The target is a rhodanese-like domain-containing protein from Aquitalea.

Target sequence: MKHLFGALLGGVTAAAFAHRLLSGSSRLVIDVSSSEEFHAEHIPGARSLPLEQLEQQAASTIPTPETPFTLYCRTGERARLAAARLRSLGYTHIESVSGMHEAMQKLHQLL

Starting nanobody sequence: QVQLQESGGGLVQPGGSLRLSCAASGTISSLSWMGWYRQAPGKERELVASIHPKAPPTYAESVEGRFTISRDNVKNTLYLQMNSLKPEDTAMYYCRDYGSNSWGQGTQVTVSS

Predicted structure:
């Protein structure tokens, strides 16, 4: 269903949701799905950081070791693997690790 | 297992310079963040500077332009060059390797006339 976001967004457009997410200065949201999955569907405002490219791209996506962020992928399995890897690379503030639906529910409640 | 030892602290007058060193033993990933923190009496420990080979160094606003973080991967040593020191920079300075979550025991910097 293309409107996974519609039910969770309560009628707010994807662009408006992305703007609210990015305007919240403490909410970096990272999608660790493949690039193809990200381009097919992702949480509005999320940044792409595929699991297979963490070592090469994490430092350009997550600006400091203490930057707080949320990790997700479609079902959550890749996000758990990514979290373990990111911790070993020195990232200390991974606030949430989940599938996309759970991540959207949590973000909707906070925004 | 990573062990970190800071050195180079001391007493210096305002406007002076110091260079802190952090010698690391054990295996440190070259792709891990490393950083310097400081803790003044009665205050929380704060991040001063951090470094990663694939990102620009980061600095606390209070030290930007005066402090320079660098790393020598051959010697496994992290440095903090501290110029134009102010009394507000007086603190215990700690080295950190984020990947192993290791801390040094600290080196004291005192800036006083």

All structures and outcomes described here are computed predictions, and none has been confirmed by experiment.

The first step puts asparagine in place of Gly99, in the binder's CDR3, and the result ranks worse than the starting design. Neither version has a reliable pose on the target, so contacts cannot explain the loss. The starting sequence remains the working design, which changes only when a mutation improves on it.

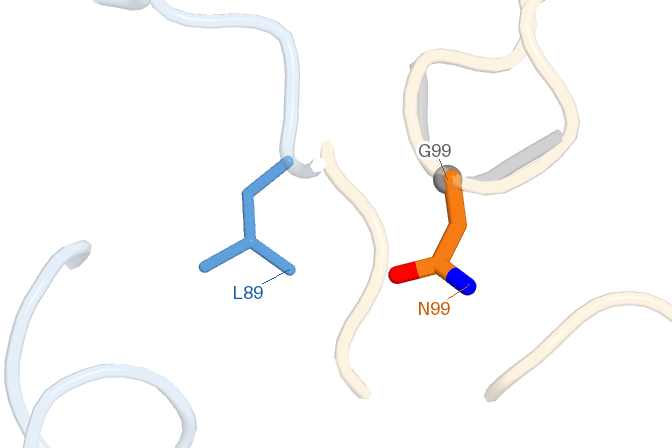
Asparagine (orange) in place of Gly99 (gray) near target Leu89 (blue), with the old binder laid onto the new pose. Throughout, dashed lines are the polar contacts of just the one model drawn; the description keeps to bonds found in a majority of the models.

Arginine in place of Ala55, in CDR2, is predicted to be harmless, but no more than that. Whereas the alanine version has no settled placement, the arginine lies against target Ala59 and Pro63 and forms hydrogen bonds to the backbone of both. These contacts bring no clear advantage, and alanine stays.

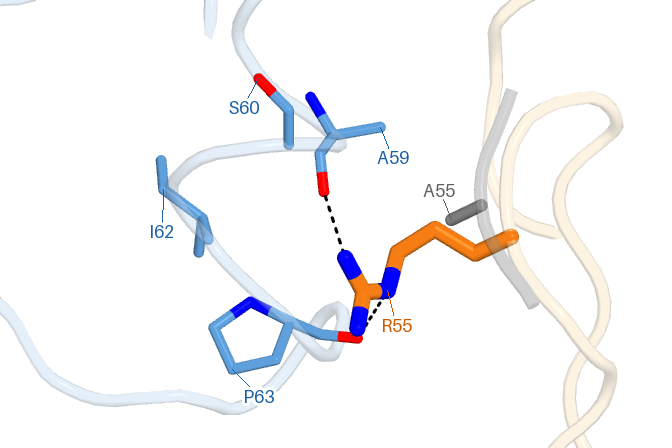
Arginine in place of Ala55, with target Ala59, Ser60, Ile62 and Pro63.

With tryptophan in place of Tyr98, in CDR3, the nanobody is predicted to bind worse. The larger ring may be harder to accommodate, but the pose is too uncertain, before and after, to show this.

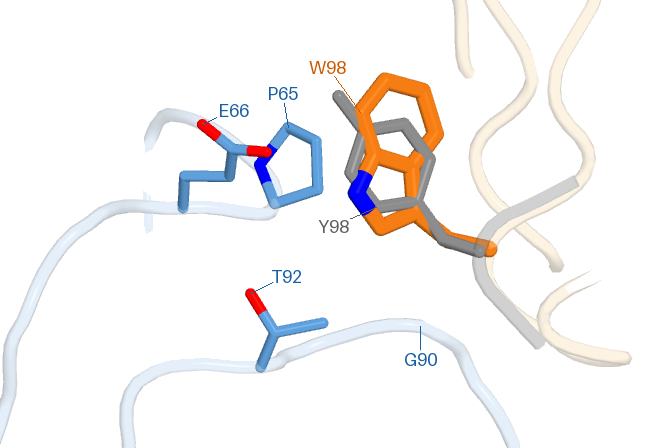
Tryptophan in place of Tyr98, with target Pro65, Glu66, Gly90 and Thr92.

The next step, arginine in place of His52 in CDR2, ranks worse. A compact ring gives way to a long, positively charged chain, but neither model places the binder firmly enough to reveal what that costs.

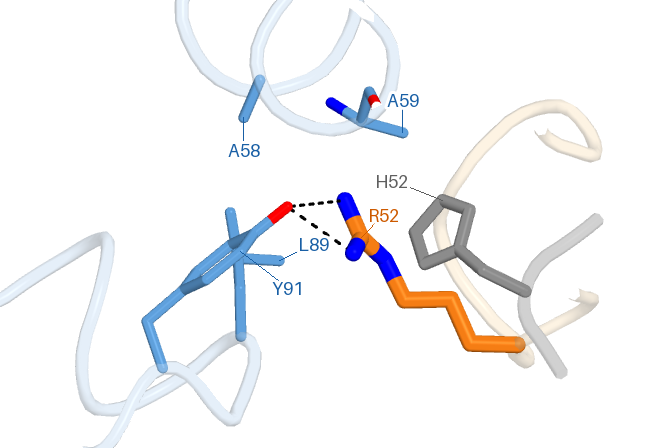
Arginine in place of His52, with target Ala58, Ala59, Leu89 and Tyr91.

Methionine in place of Trp33, in CDR1, is predicted to be harmful. Methionine is hydrophobic but lacks the flat face and hydrogen-bond donor of the indole ring. Either might matter, though there are no dependable contacts to compare.

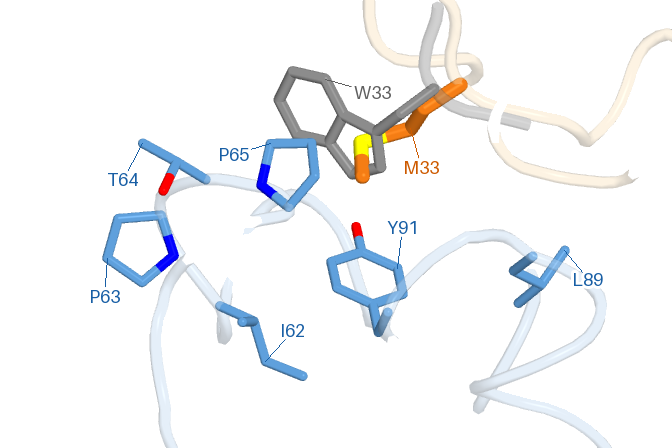
Methionine in place of Trp33, with target Ile62 through Pro65, Leu89 and Tyr91.

Alanine in place of Ser50, in CDR2, leaves the ranking about where it was. The pose remains unresolved with or without the hydroxyl group, and the working design keeps its serine.

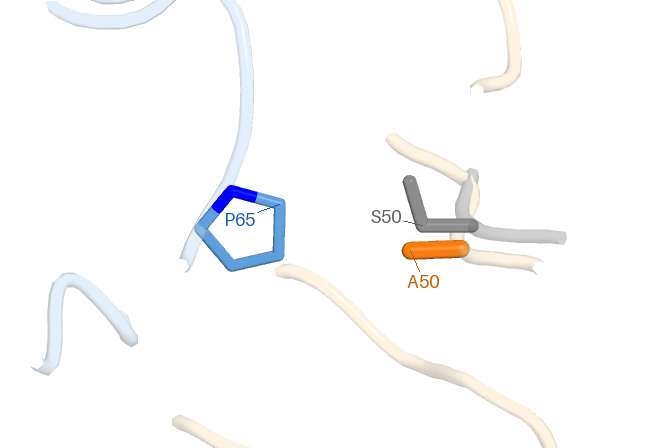
Alanine in place of Ser50, with target Pro65.

Putting phenylalanine in place of His52 gives a design predicted to bind worse, again without a trustworthy pose. Since both arginine and phenylalanine fall short, the position may favor histidine's combination of modest size and polarity.

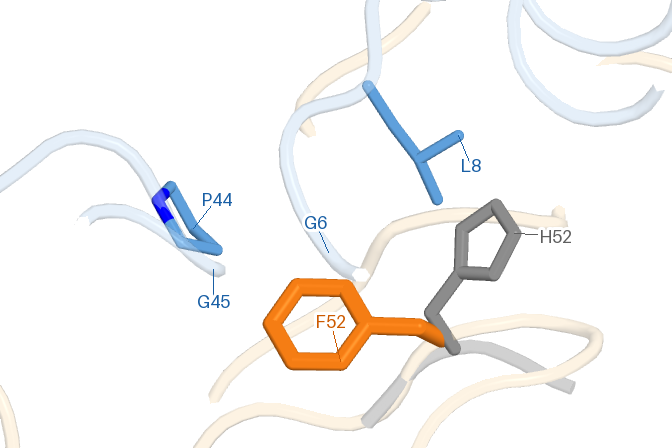
Phenylalanine in place of His52, with target Gly6, Leu8, Pro44 and Gly45 and the old binder laid onto the new pose.

Phenylalanine in place of Tyr98 ranks better and enters the working design. The previously uncertain binder now takes a defined position, with the new ring resting on target Pro65, Gly90 and Thr92. Proline's ring and the exposed backbone at glycine offer surfaces that a nonpolar side chain can cover closely. Only a hydroxyl has been removed, which suggests that its polarity or its extra length suits this patch poorly.

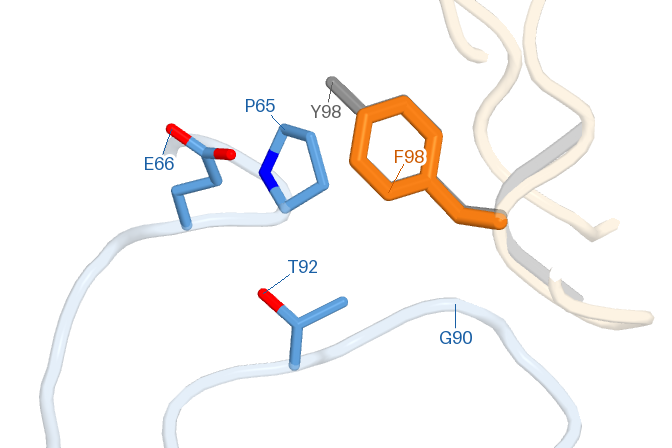
Phenylalanine in place of Tyr98, with target Pro65, Glu66, Gly90 and Thr92.

On this background, asparagine in place of Ala55 is predicted to be harmful. Alanine only grazes target Ala59, while asparagine sits against it and hydrogen-bonds to its backbone. The bond may not repay the cost of taking an amide out of water. As with arginine earlier, added contact at this position does not yield a better design.

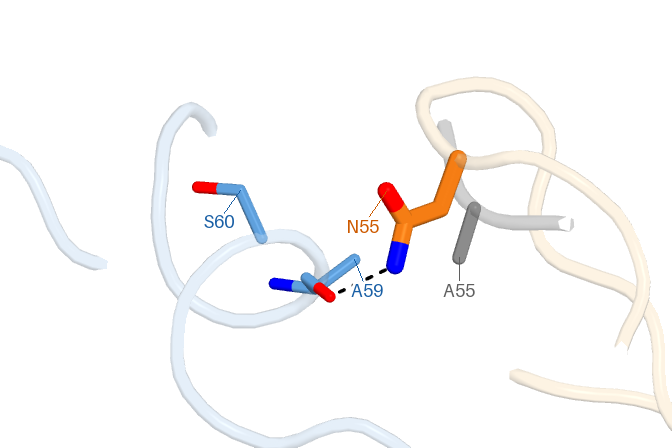
Asparagine in place of Ala55, with target Ala59 and Ser60.

Threonine in place of Ser50 makes little difference to the ranking and is not retained. Both side chains meet target Pro65. Elsewhere, the binder's framework residues Tyr37 and Leu47 lose their packing against target Glu66, and its Phe98 loses contact with target Thr92. Position 50 seems to tolerate small side chains without a clear preference among them.

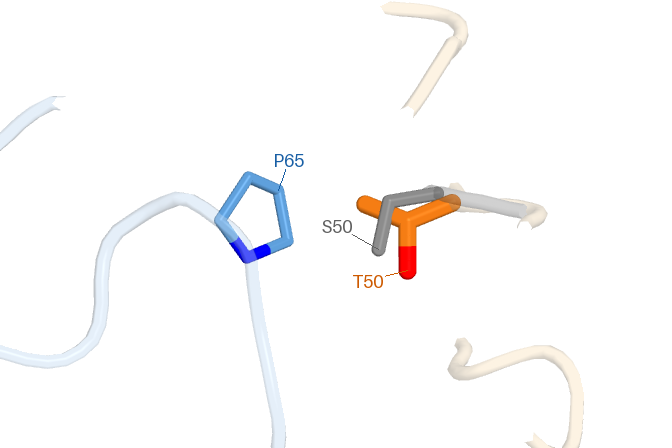
Threonine in place of Ser50, with target Pro65.

Asparagine in place of Ser29, in CDR1, is predicted to be helpful and is carried forward with Phe98. Serine has no consistent partner, whereas the longer asparagine forms a hydrogen bond to the backbone of target Ser88. In CDR2, Lys54 also comes to lie against target Gln56. The gain could arise from either contact, or from a small shift in how the whole binder sits.

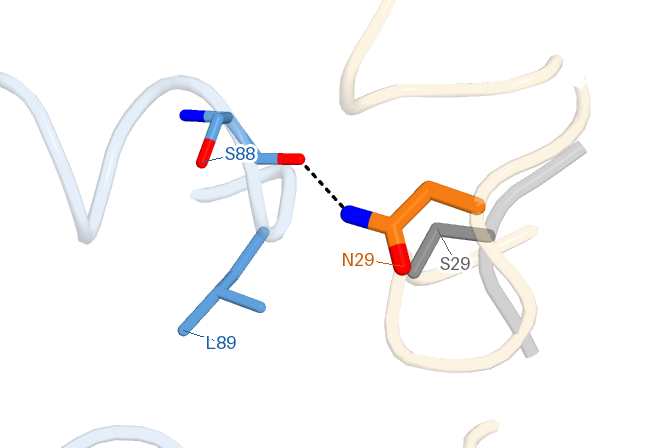
Asparagine in place of Ser29, with target Ser88 and Leu89.

With isoleucine in place of Trp33, the design is predicted to bind far worse. Tryptophan spreads across target Pro63, Thr64, Pro65 and Tyr91 and hydrogen-bonds to that tyrosine. Isoleucine touches Pro65, Gly90 and Tyr91 and keeps the main-chain hydrogen bond with target Leu89, but it gives up Pro63, Thr64 and the bond to Tyr91.

The losses extend further: binder Leu31 leaves target Glu55, and binder Lys54 loses both its packing and its hydrogen bond with target Gln56. Together with the methionine result, this implies that the broad indole anchors the interface in a way that hydrophobicity alone cannot. Tryptophan stays.

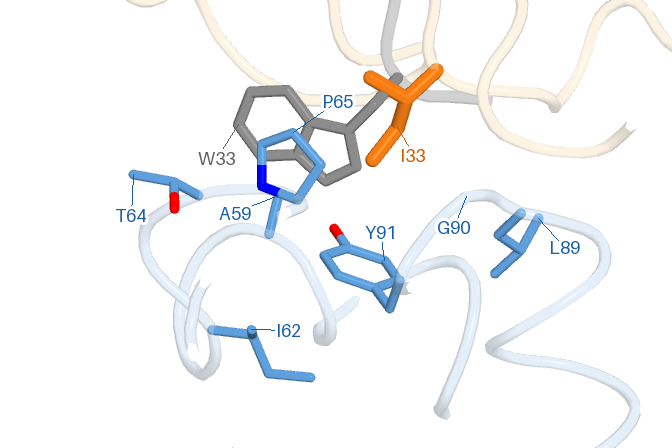
Isoleucine in place of Trp33, with target Ala59, Ile62, Thr64, Pro65 and Leu89 through Tyr91.

Isoleucine in place of Phe98 ranks better and becomes part of the working design. It covers target Pro65 and Gly90, just as phenylalanine does. Meanwhile, hydrogen bonds disappear between binder Asn29 and target Ser88 and between binder Tyr37 and target Glu66, so the contacts alone do not explain the gain. A branched aliphatic chain may simply fit this patch more snugly than a ring.

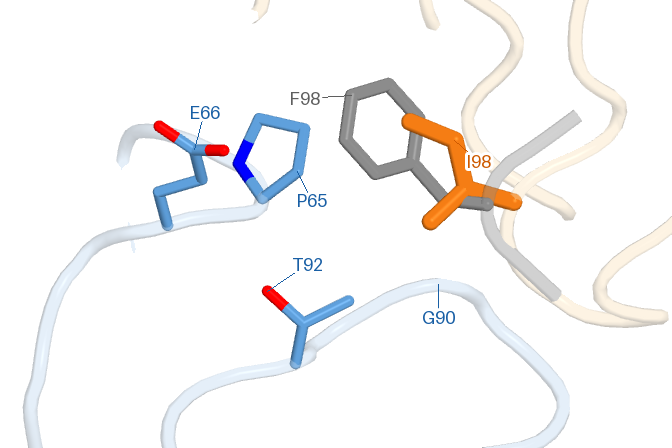
Isoleucine in place of Phe98, with target Pro65, Glu66, Gly90 and Thr92.

Aspartate in place of Asn29 is predicted to bind about equally well. By now the asparagine only brushes target Ser88 and Leu89, and aspartate does the same, although binder Lys54 no longer rests on target Gln56. A charge at so peripheral a position can probably remain in water at little cost. Asparagine is kept.

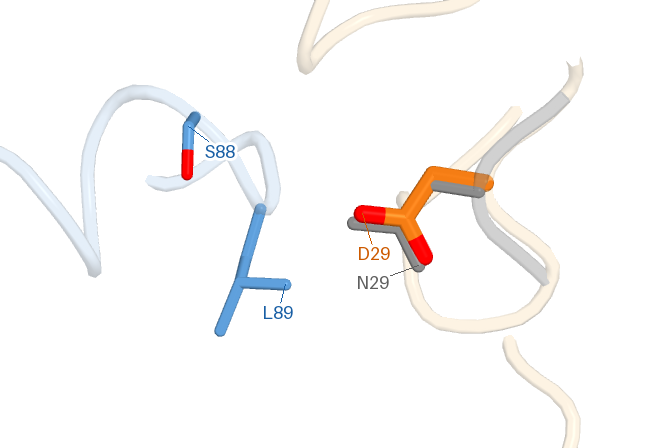
Aspartate in place of Asn29, with target Ser88 and Leu89.

The mutation to methionine in place of Leu31, in CDR1, is predicted to be harmless but brings no gain. Leucine lies against target Glu55, while the more flexible methionine makes only glancing contact with Glu55 and Leu89. Close packing here appears not to be critical, and leucine remains.

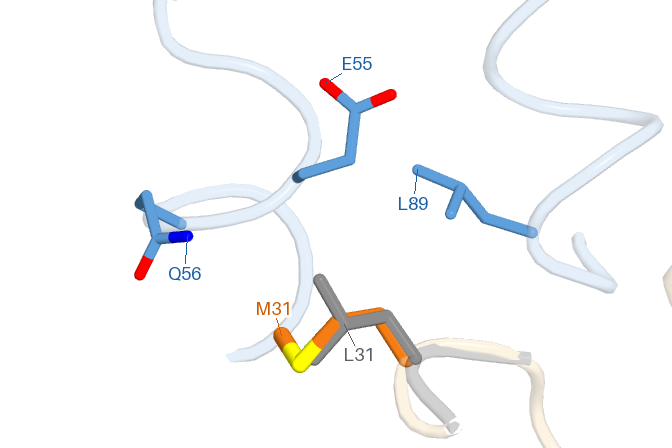
Methionine in place of Leu31, with target Glu55, Gln56 and Leu89.

Valine in place of Ile98 ranks far worse and is discarded. Isoleucine spans target Pro65 and Gly90, but valine, one carbon smaller, reaches only Gly90. Binder Lys54 also loses its packing against target Gln56. That same loss is tolerated with aspartate at position 29, which makes the missing Pro65 contact the likelier cause.

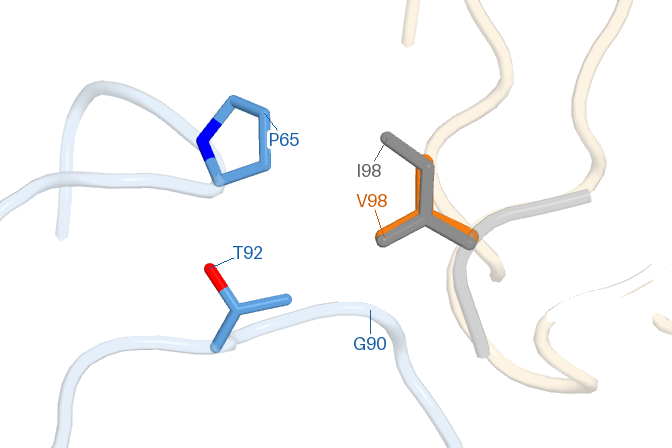
Valine in place of Ile98, with target Pro65, Gly90 and Thr92.

The best design overall carries asparagine in place of Ser29 and isoleucine in place of Tyr98. It ranks far better than the starting nanobody, and its interface is predicted with confidence.

Final sequence: QVQLQESGGGLVQPGGSLRLSCAASGTINSLSWMGWYRQAPGKERELVASIHPKAPPTYAESVEGRFTISRDNVKNTLYLQMNSLKPEDTAMYYCRDIGSNSWGQGTQVTVSS

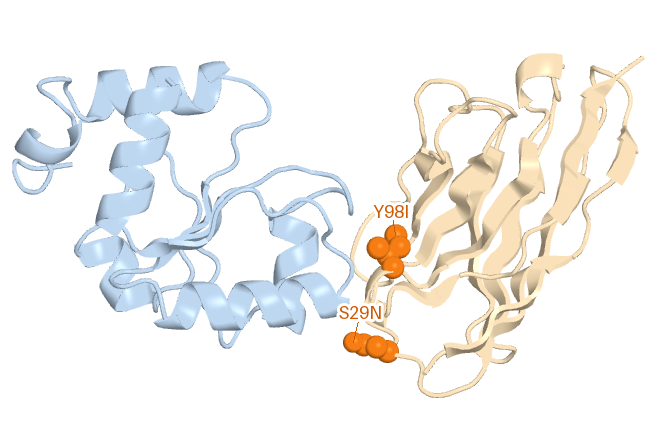
The whole final complex, with the target in pale blue, the binder in pale orange and the side chains that differ from the start as orange spheres.

The predictions favor a binder that covers the target's loop segments from Pro63 to Glu66 and around Gly90 and Tyr91, with Pro65 as a shared point of contact. Binder positions 33 and 98 appear to carry this interface. Position 33 does best with tryptophan, which lies across both segments and hydrogen-bonds to target Tyr91. Position 98 calls for a compact nonpolar side chain that still reaches both Pro65 and Gly90, and isoleucine is the best of those tried.

Around this core, the binder's His52 meets target Ala59 and is preferred to either replacement tested. The binder's Leu47, Lys54 and Thr58 add contacts with target Pro65 and Glu66, Gln56, and Thr64 respectively, though no mutation tests them directly. Other binder positions are more forgiving: 50 accepts small residues, 31 accepts leucine or methionine, and 29 favors asparagine over serine, with aspartate doing about as well as asparagine.

The predictions argue against an aliphatic residue at 33, against tyrosine, tryptophan or the too-short valine at 98, against arginine or phenylalanine at 52, and against asparagine at 55 or 99. On this surface, a close fit over the target's loops is more consistently favored than an extra hydrogen bond at the rim.